The target was a bacterial protein containing a DUF3892 domain. Its binding site spanned loops, strands and helices, with exposed leucines lying among charged side chains.

Here is the target sequence: MVSEVGGVFMRYITQIHLEGGALHEHIARLRWKEGNVVGEASCEELVHWVKSGGDARVETRPTDVRIEVIDARPPYLRTKANGVLTDNLLELPRF

And here is the starting binder, a nanobody: QVQLVESGGGMVQPGGSLRLSCAASGFTFRNDLMSWVRRAPGKGPEWVSVILPKGKATSYADSVEGRFTISRDNAKNTLYLQMNSLKPEDTALYYCARHEMGSEGDKEYWGQGTQVTVSS

I'll number residues sequentially along each chain, without an antibody scheme. The structures and outcomes I'll describe are computed predictions, plausible but never verified by measurement.

At the start, the binder's Leu33, Val50 and His99 gathered around target Leu23, while framework Trp47 lay against target Gly21 and Ala22. CDR2 faced the target's Asp87, Leu90, Glu91 and Arg94, and CDR3 reached the strands carrying Asp71, Tyr76 and Arg78. Each variant was compared with the best design up to that point, which I'll call the parent sequence.

## L52H + G102Y + E104L

Predicted engagement of the target by the L52H + G102Y + E104L variant waned sharply. Binder Leu52 had rested against target Asp87, Leu90 and Glu91, while Gly102 and Glu104 in CDR3 only grazed the surface around target Ile70. The variant could not be placed reliably, and I can't assign the loss to any one change.

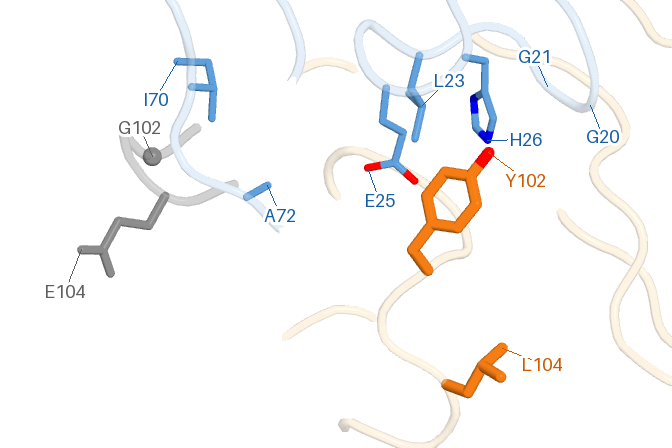
G102Y + E104L are overlaid on the parent's pose near target Leu23, Glu25, Ile70 and Ala72, with old side chains gray, new ones orange and target residues blue. The close-ups each come from a single predicted structure, whose polar contacts are dashed; the discussion ignores those that don't recur across predictions.

## M101Q + S103E + E108K

Incorporating M101Q + S103E + E108K boosted predicted affinity. In CDR3, Gln101 traded methionine's packing against target Arg78 and Leu85 for a hydrogen bond to His24. Binder Glu103 kept the backbone hydrogen bond to target Asp71 and added a salt bridge to Lys80, although it sat near Glu68. Binder Lys108 turned a like-charge encounter with target Glu25 into another salt bridge.

Better charge matching may have outweighed the loss of the bridge between binder Asp106 and target Arg78, but the credit belongs to the group. This became the parent sequence.

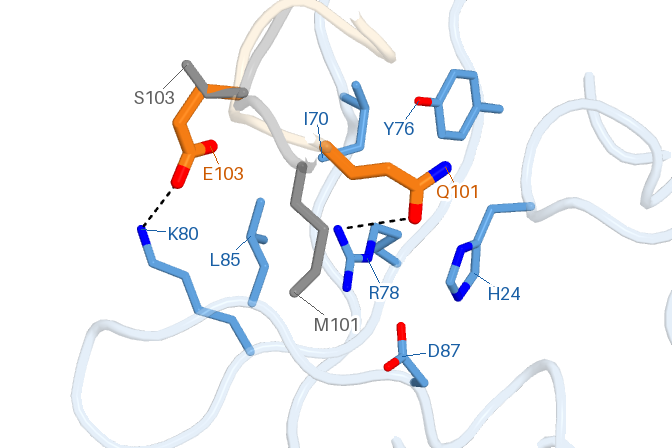
M101Q + S103E appear with target His24, Arg78, Lys80 and Leu85.

## L52G

As a variant of the parent sequence, L52G was predicted to be a far weaker binder. Glycine removed the CDR2 side chain that had covered target Asp87, Leu90 and Glu91, and no dependable arrangement of the complex emerged. Leucine probably supplied important nonpolar packing, and glycine may also have loosened the loop.

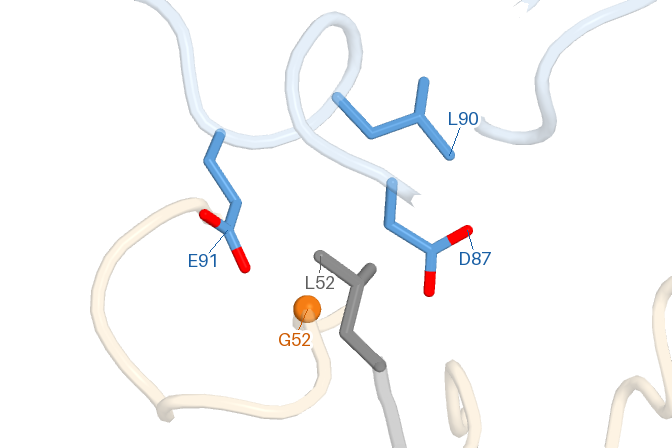
L52G is shown beside target Asp87, Leu90 and Glu91.

## H99Y

The thing to know about H99Y is that it left the modelled interaction about as strong as before. Tyrosine lay against target Leu23 as histidine had, suggesting that one flat ring could stand in for another at this CDR3 position. Binder Gln101 lost its hydrogen bond to target His24 with no evident net cost. The change was not kept.

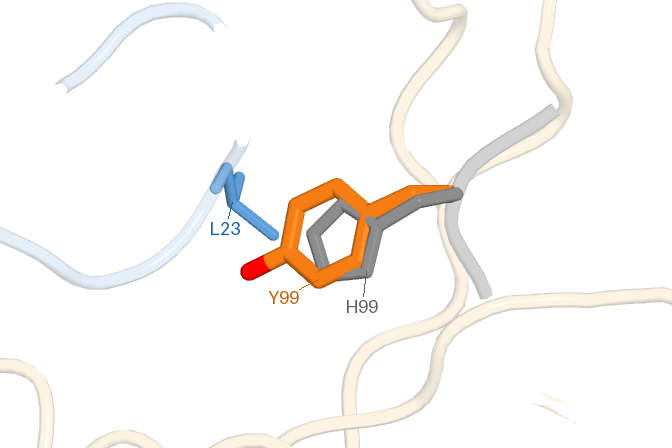
H99Y is shown with target Leu23.

## K54D + S59F + H99L

With K54D + S59F + H99L, computed engagement fell steeply, and the binder's position became uncertain. Its Lys54 had made no lasting contact, Ser59 had hydrogen-bonded to target Arg94, and His99 had leaned on target Leu23. Losing the serine hydroxyl or the histidine ring could have mattered, though this variant did not separate the effects.

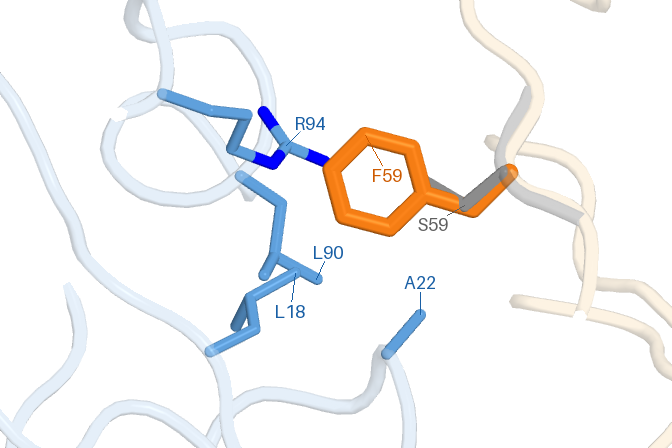
S59F is overlaid on the parent's pose near target Leu18, Ala22, Leu90 and Arg94.

## G102N

Incorporating G102N reduced expected affinity. Like the glycine before it, this CDR3 asparagine only brushed target Ile70, Arg78 and Leu85, so the contacts don't explain the decline. Perhaps the loop needed a backbone shape that glycine adopts more easily.

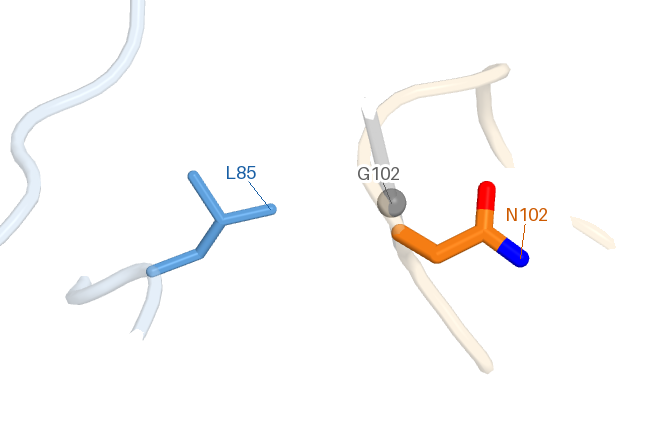
G102N appears beside target Leu85.

## E103V + G105Y + D106H

The E103V + G105Y + D106H variant was modelled as a much weaker binder, with no trustworthy placement on the target. Valine could not make binder Glu103's salt bridge to target Lys80, and tyrosine added bulk where Gly105 had skimmed target Ile70, Ala72 and Tyr76. Any relief from removing binder Asp106's negative charge near target Glu25 was apparently insufficient.

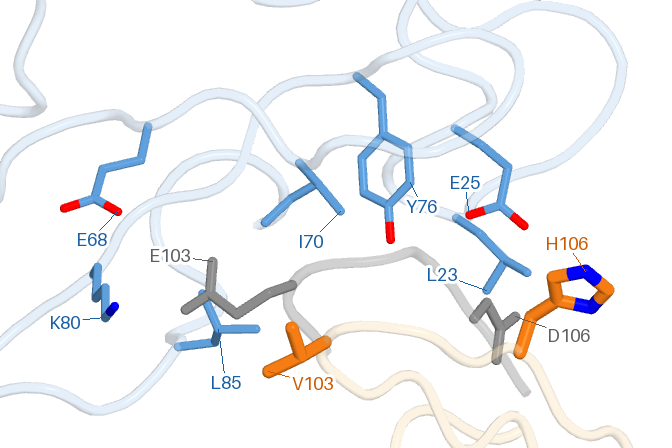
E103V + D106H are drawn with target Glu25, Glu68, Tyr76 and Lys80.

## L52D + H99Y + Q101Y

The point about L52D + H99Y + Q101Y is that it greatly weakened the predicted interaction, leaving the new contacts unknown. In the parent sequence, these positions had met the target's Leu90 patch, Leu23 and His24, respectively. Since H99Y alone was tolerated, suspicion falls on the charge at 52, the bulk at 101, or the combination.

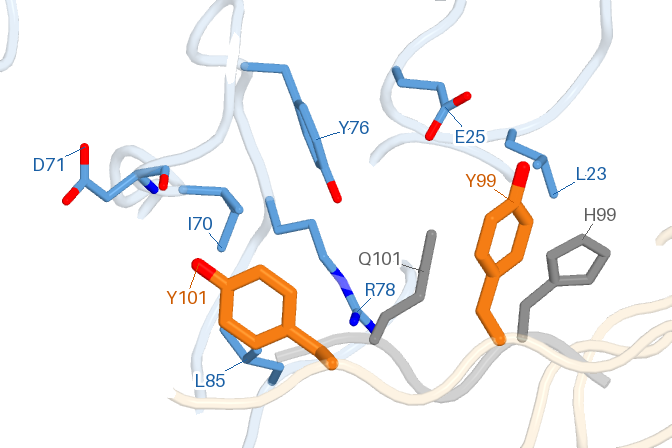
H99Y + Q101Y are overlaid on the parent's pose near target Leu23, Tyr76, Arg78 and Leu85.

## D106E

Modelled engagement by the D106E variant waned. The longer CDR3 side chain still held a negative charge near target Glu25, and binder Gln101 lost its hydrogen bond to target His24. H99Y had lost that bond without a penalty, so it is at best a partial explanation.

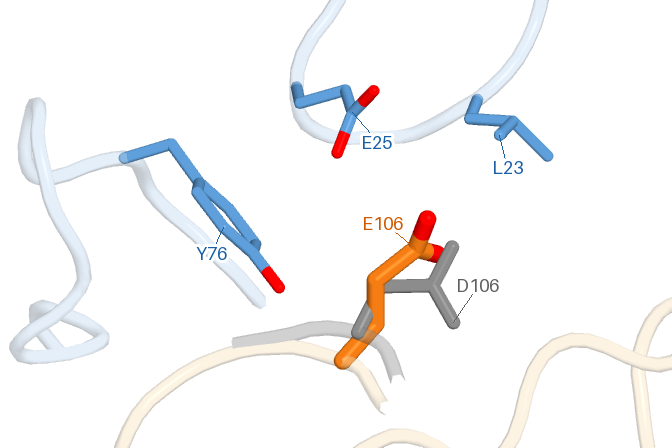
D106E is shown with target Leu23, Glu25 and Tyr76.

## L52Y

Incorporating L52Y cut predicted affinity severely. Leucine's fit against target Asp87, Leu90 and Glu91 gave way to an unresolved binding arrangement. With both glycine and tyrosine faring badly, I would infer that this patch favored something of leucine's size and shape.

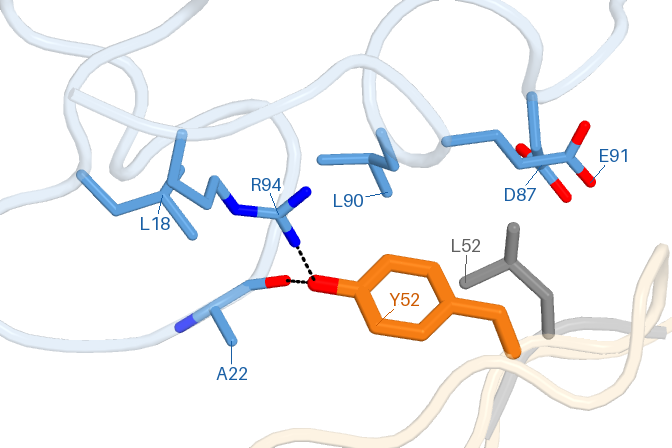
L52Y appears among target Asp87, Leu90, Glu91 and Arg94.

## L33I

As a variant of the parent sequence, L33I was a stronger predicted binder. In CDR1, leucine had pressed against target Leu23, whereas isoleucine made light contact with Leu23, His24, Asp87 and Leu90. Binder Gln101 now lay against target Arg78 and hydrogen-bonded to it. Branching closer to the backbone may have let the surfaces settle together better, though such light contacts leave the reason open. The change was carried forward.

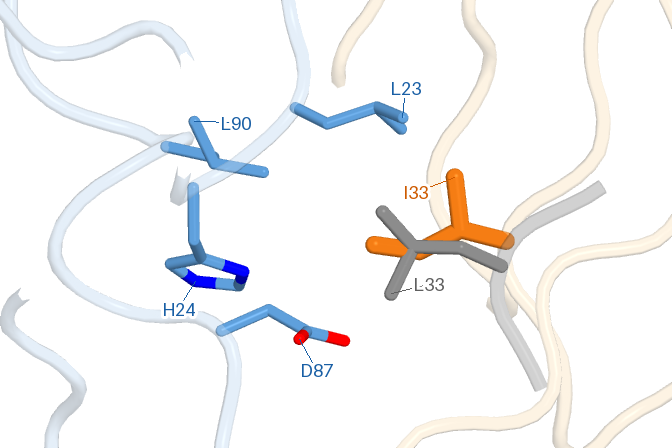
L33I is drawn with target Leu23, His24, Asp87 and Leu90.

## Q101M

The thing to know about Q101M is that it weakened the computed interaction. Methionine rested on target His24 and made a backbone hydrogen bond with Arg78, but gave up glutamine's packing against that arginine. Binder Trp47 also lost contact with target Gly20. In this setting, a polar amide seemed to suit the arginine's surroundings better.

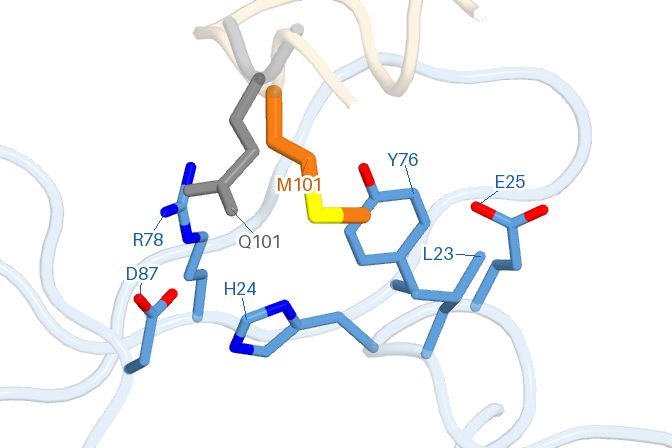
Q101M is shown near target His24, Tyr76 and Arg78.

## K54R + Q101M + K108E

Predicted engagement by the K54R + Q101M + K108E variant persisted essentially unchanged. Binder Arg54, like lysine, found no regular partner. Met101 lay against target Arg78 and Leu85, while Glu108 exchanged the salt bridge with target Glu25 for a like-charge pairing.

Elsewhere, binder Asp106 regained its bridge to target Arg78 and no longer sat near Glu25, and binder Pro53 gained packing on target Asp87. These gains may have offset the losses, a reminder that a change's effect can depend on its neighbors. The parent sequence stayed in place.

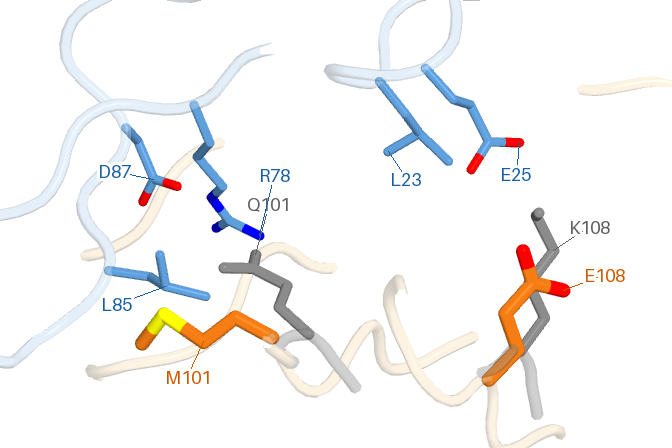
Q101M + K108E appear with target Glu25, Arg78 and Leu85.

## V50Y

Incorporating V50Y lowered expected affinity drastically. This CDR2 valine had nestled against target Ala22 and Leu23, and with tyrosine there was no convincing model of the complex. The large ring probably lacked room so close to the target's loop.

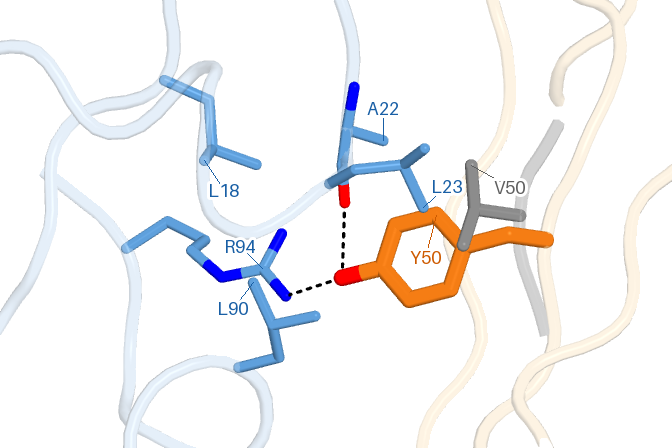
V50Y is drawn beside target Ala22, Leu23 and Leu90.

## H99L

As a variant of the parent sequence, H99L was computed to bind far more weakly. Leucine still sat against target Leu23, so a missing contact can't account for it. Given that tyrosine was tolerated, this position may prefer a flat ring or some polar character.

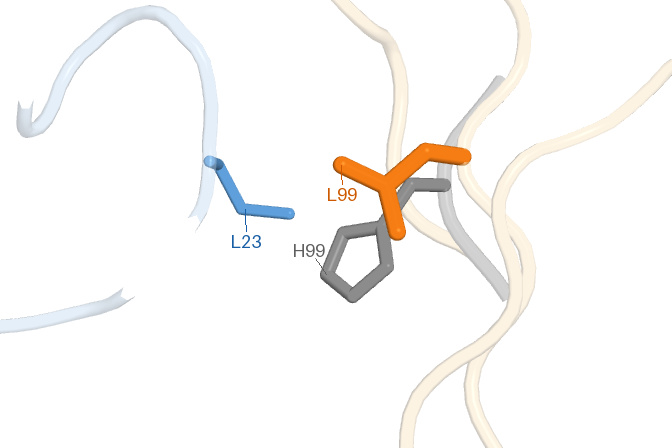
H99L appears next to target Leu23.

## A57T

What matters about A57T is that it strengthened the predicted interaction. The CDR2 alanine had only grazed target Glu91, while threonine also reached lightly to Leu90 and Arg94. Its extra methyl and hydroxyl plausibly suited this mix of nonpolar and charged surface, although no new hydrogen bond was seen. This became the parent sequence.

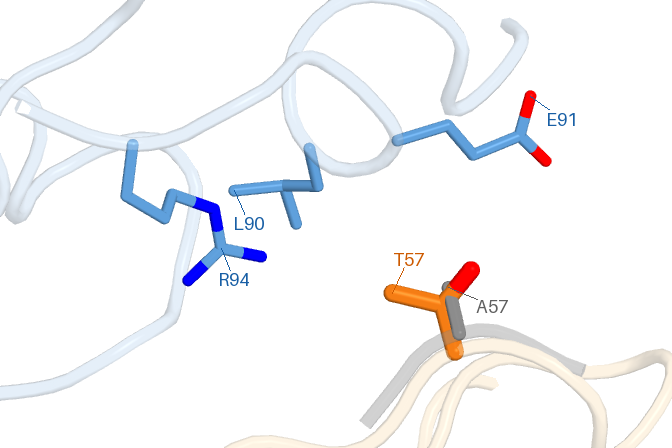
A57T is shown with target Leu90, Glu91 and Arg94.

## T57Y + S59A + G102L

Engagement by the T57Y + S59A + G102L variant was predicted to drop sharply. Binder Tyr57 packed against target Glu91, but Ala59 lost the hydrogen bond to target Arg94. Binder Leu102 only skimmed target Ile70 and Leu85, as glycine had, and neighboring Glu103 lost its packing on Leu85. The missing hydroxyl and a less flexible CDR3 are both plausible causes, and I can't exclude the tyrosine.

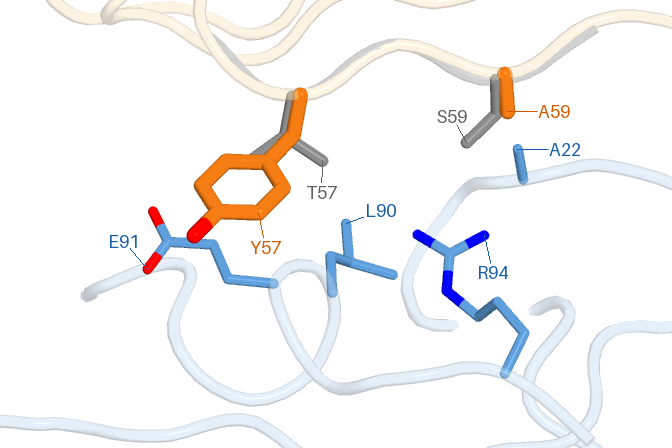
T57Y + S59A are drawn with target Ala22, Leu90, Glu91 and Arg94.

## L52D

Incorporating L52D greatly reduced modelled affinity. Binder Leu52 had lain against target Leu90 and Glu91, and the aspartate variant could not be positioned with any certainty. It probably lost leucine's close nonpolar fit, as the other replacements seemed to, while also bringing negative charge toward target Asp87 and Glu91.

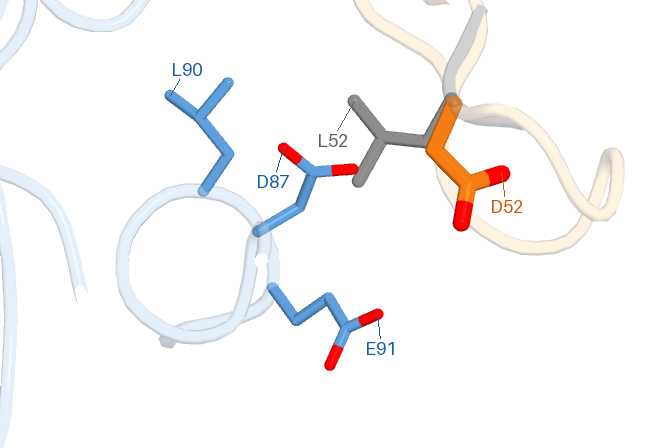
L52D is overlaid on the parent's pose beside target Asp87, Leu90 and Glu91.

The best design overall carried L33I + A57T + M101Q + S103E + E108K. It was predicted to bind far better than the start, with moderate confidence in its interface.

Here is its sequence: QVQLVESGGGMVQPGGSLRLSCAASGFTFRNDIMSWVRRAPGKGPEWVSVILPKGKTTSYADSVEGRFTISRDNAKNTLYLQMNSLKPEDTALYYCARHEQGEEGDKKYWGQGTQVTVSS

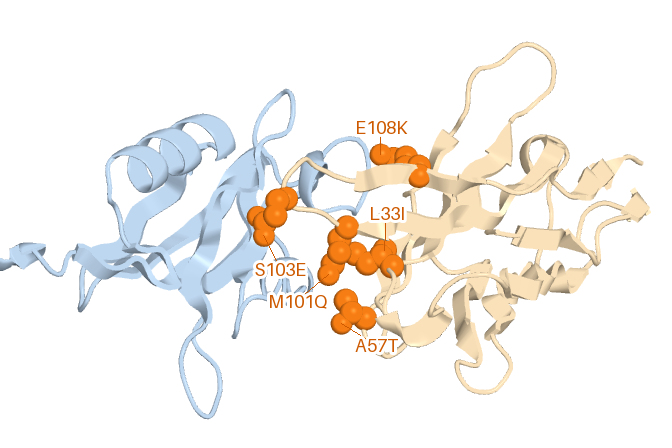
The whole final complex shows the target in pale blue and the binder in pale orange, with side chains that differ from the start as orange spheres.

So what does this target want from a binder? Around its Gly20 to Leu23 loop, the predictions favor a close fit from binder Trp47, a compact Val50 and a ring at 99, either histidine or tyrosine. Along target Asp87 to Arg94, they favor isoleucine at binder position 33, leucine at 52, and small hydroxyl-bearing residues at 57 and 59, though serine's role at 59 was never isolated.

In CDR3, they favor glutamine at 101, glycine at 102 and aspartate over glutamate at 106. Binder Glu103 and Lys108 complement target Lys80 and Glu25, with support only from grouped changes, and the backbone at 103 pairs with target Asp71. The predictions argue against shrinking, enlarging or charging Leu52, putting a bulky ring at 50, giving 102 a side chain, or swapping the ring at 99 for leucine.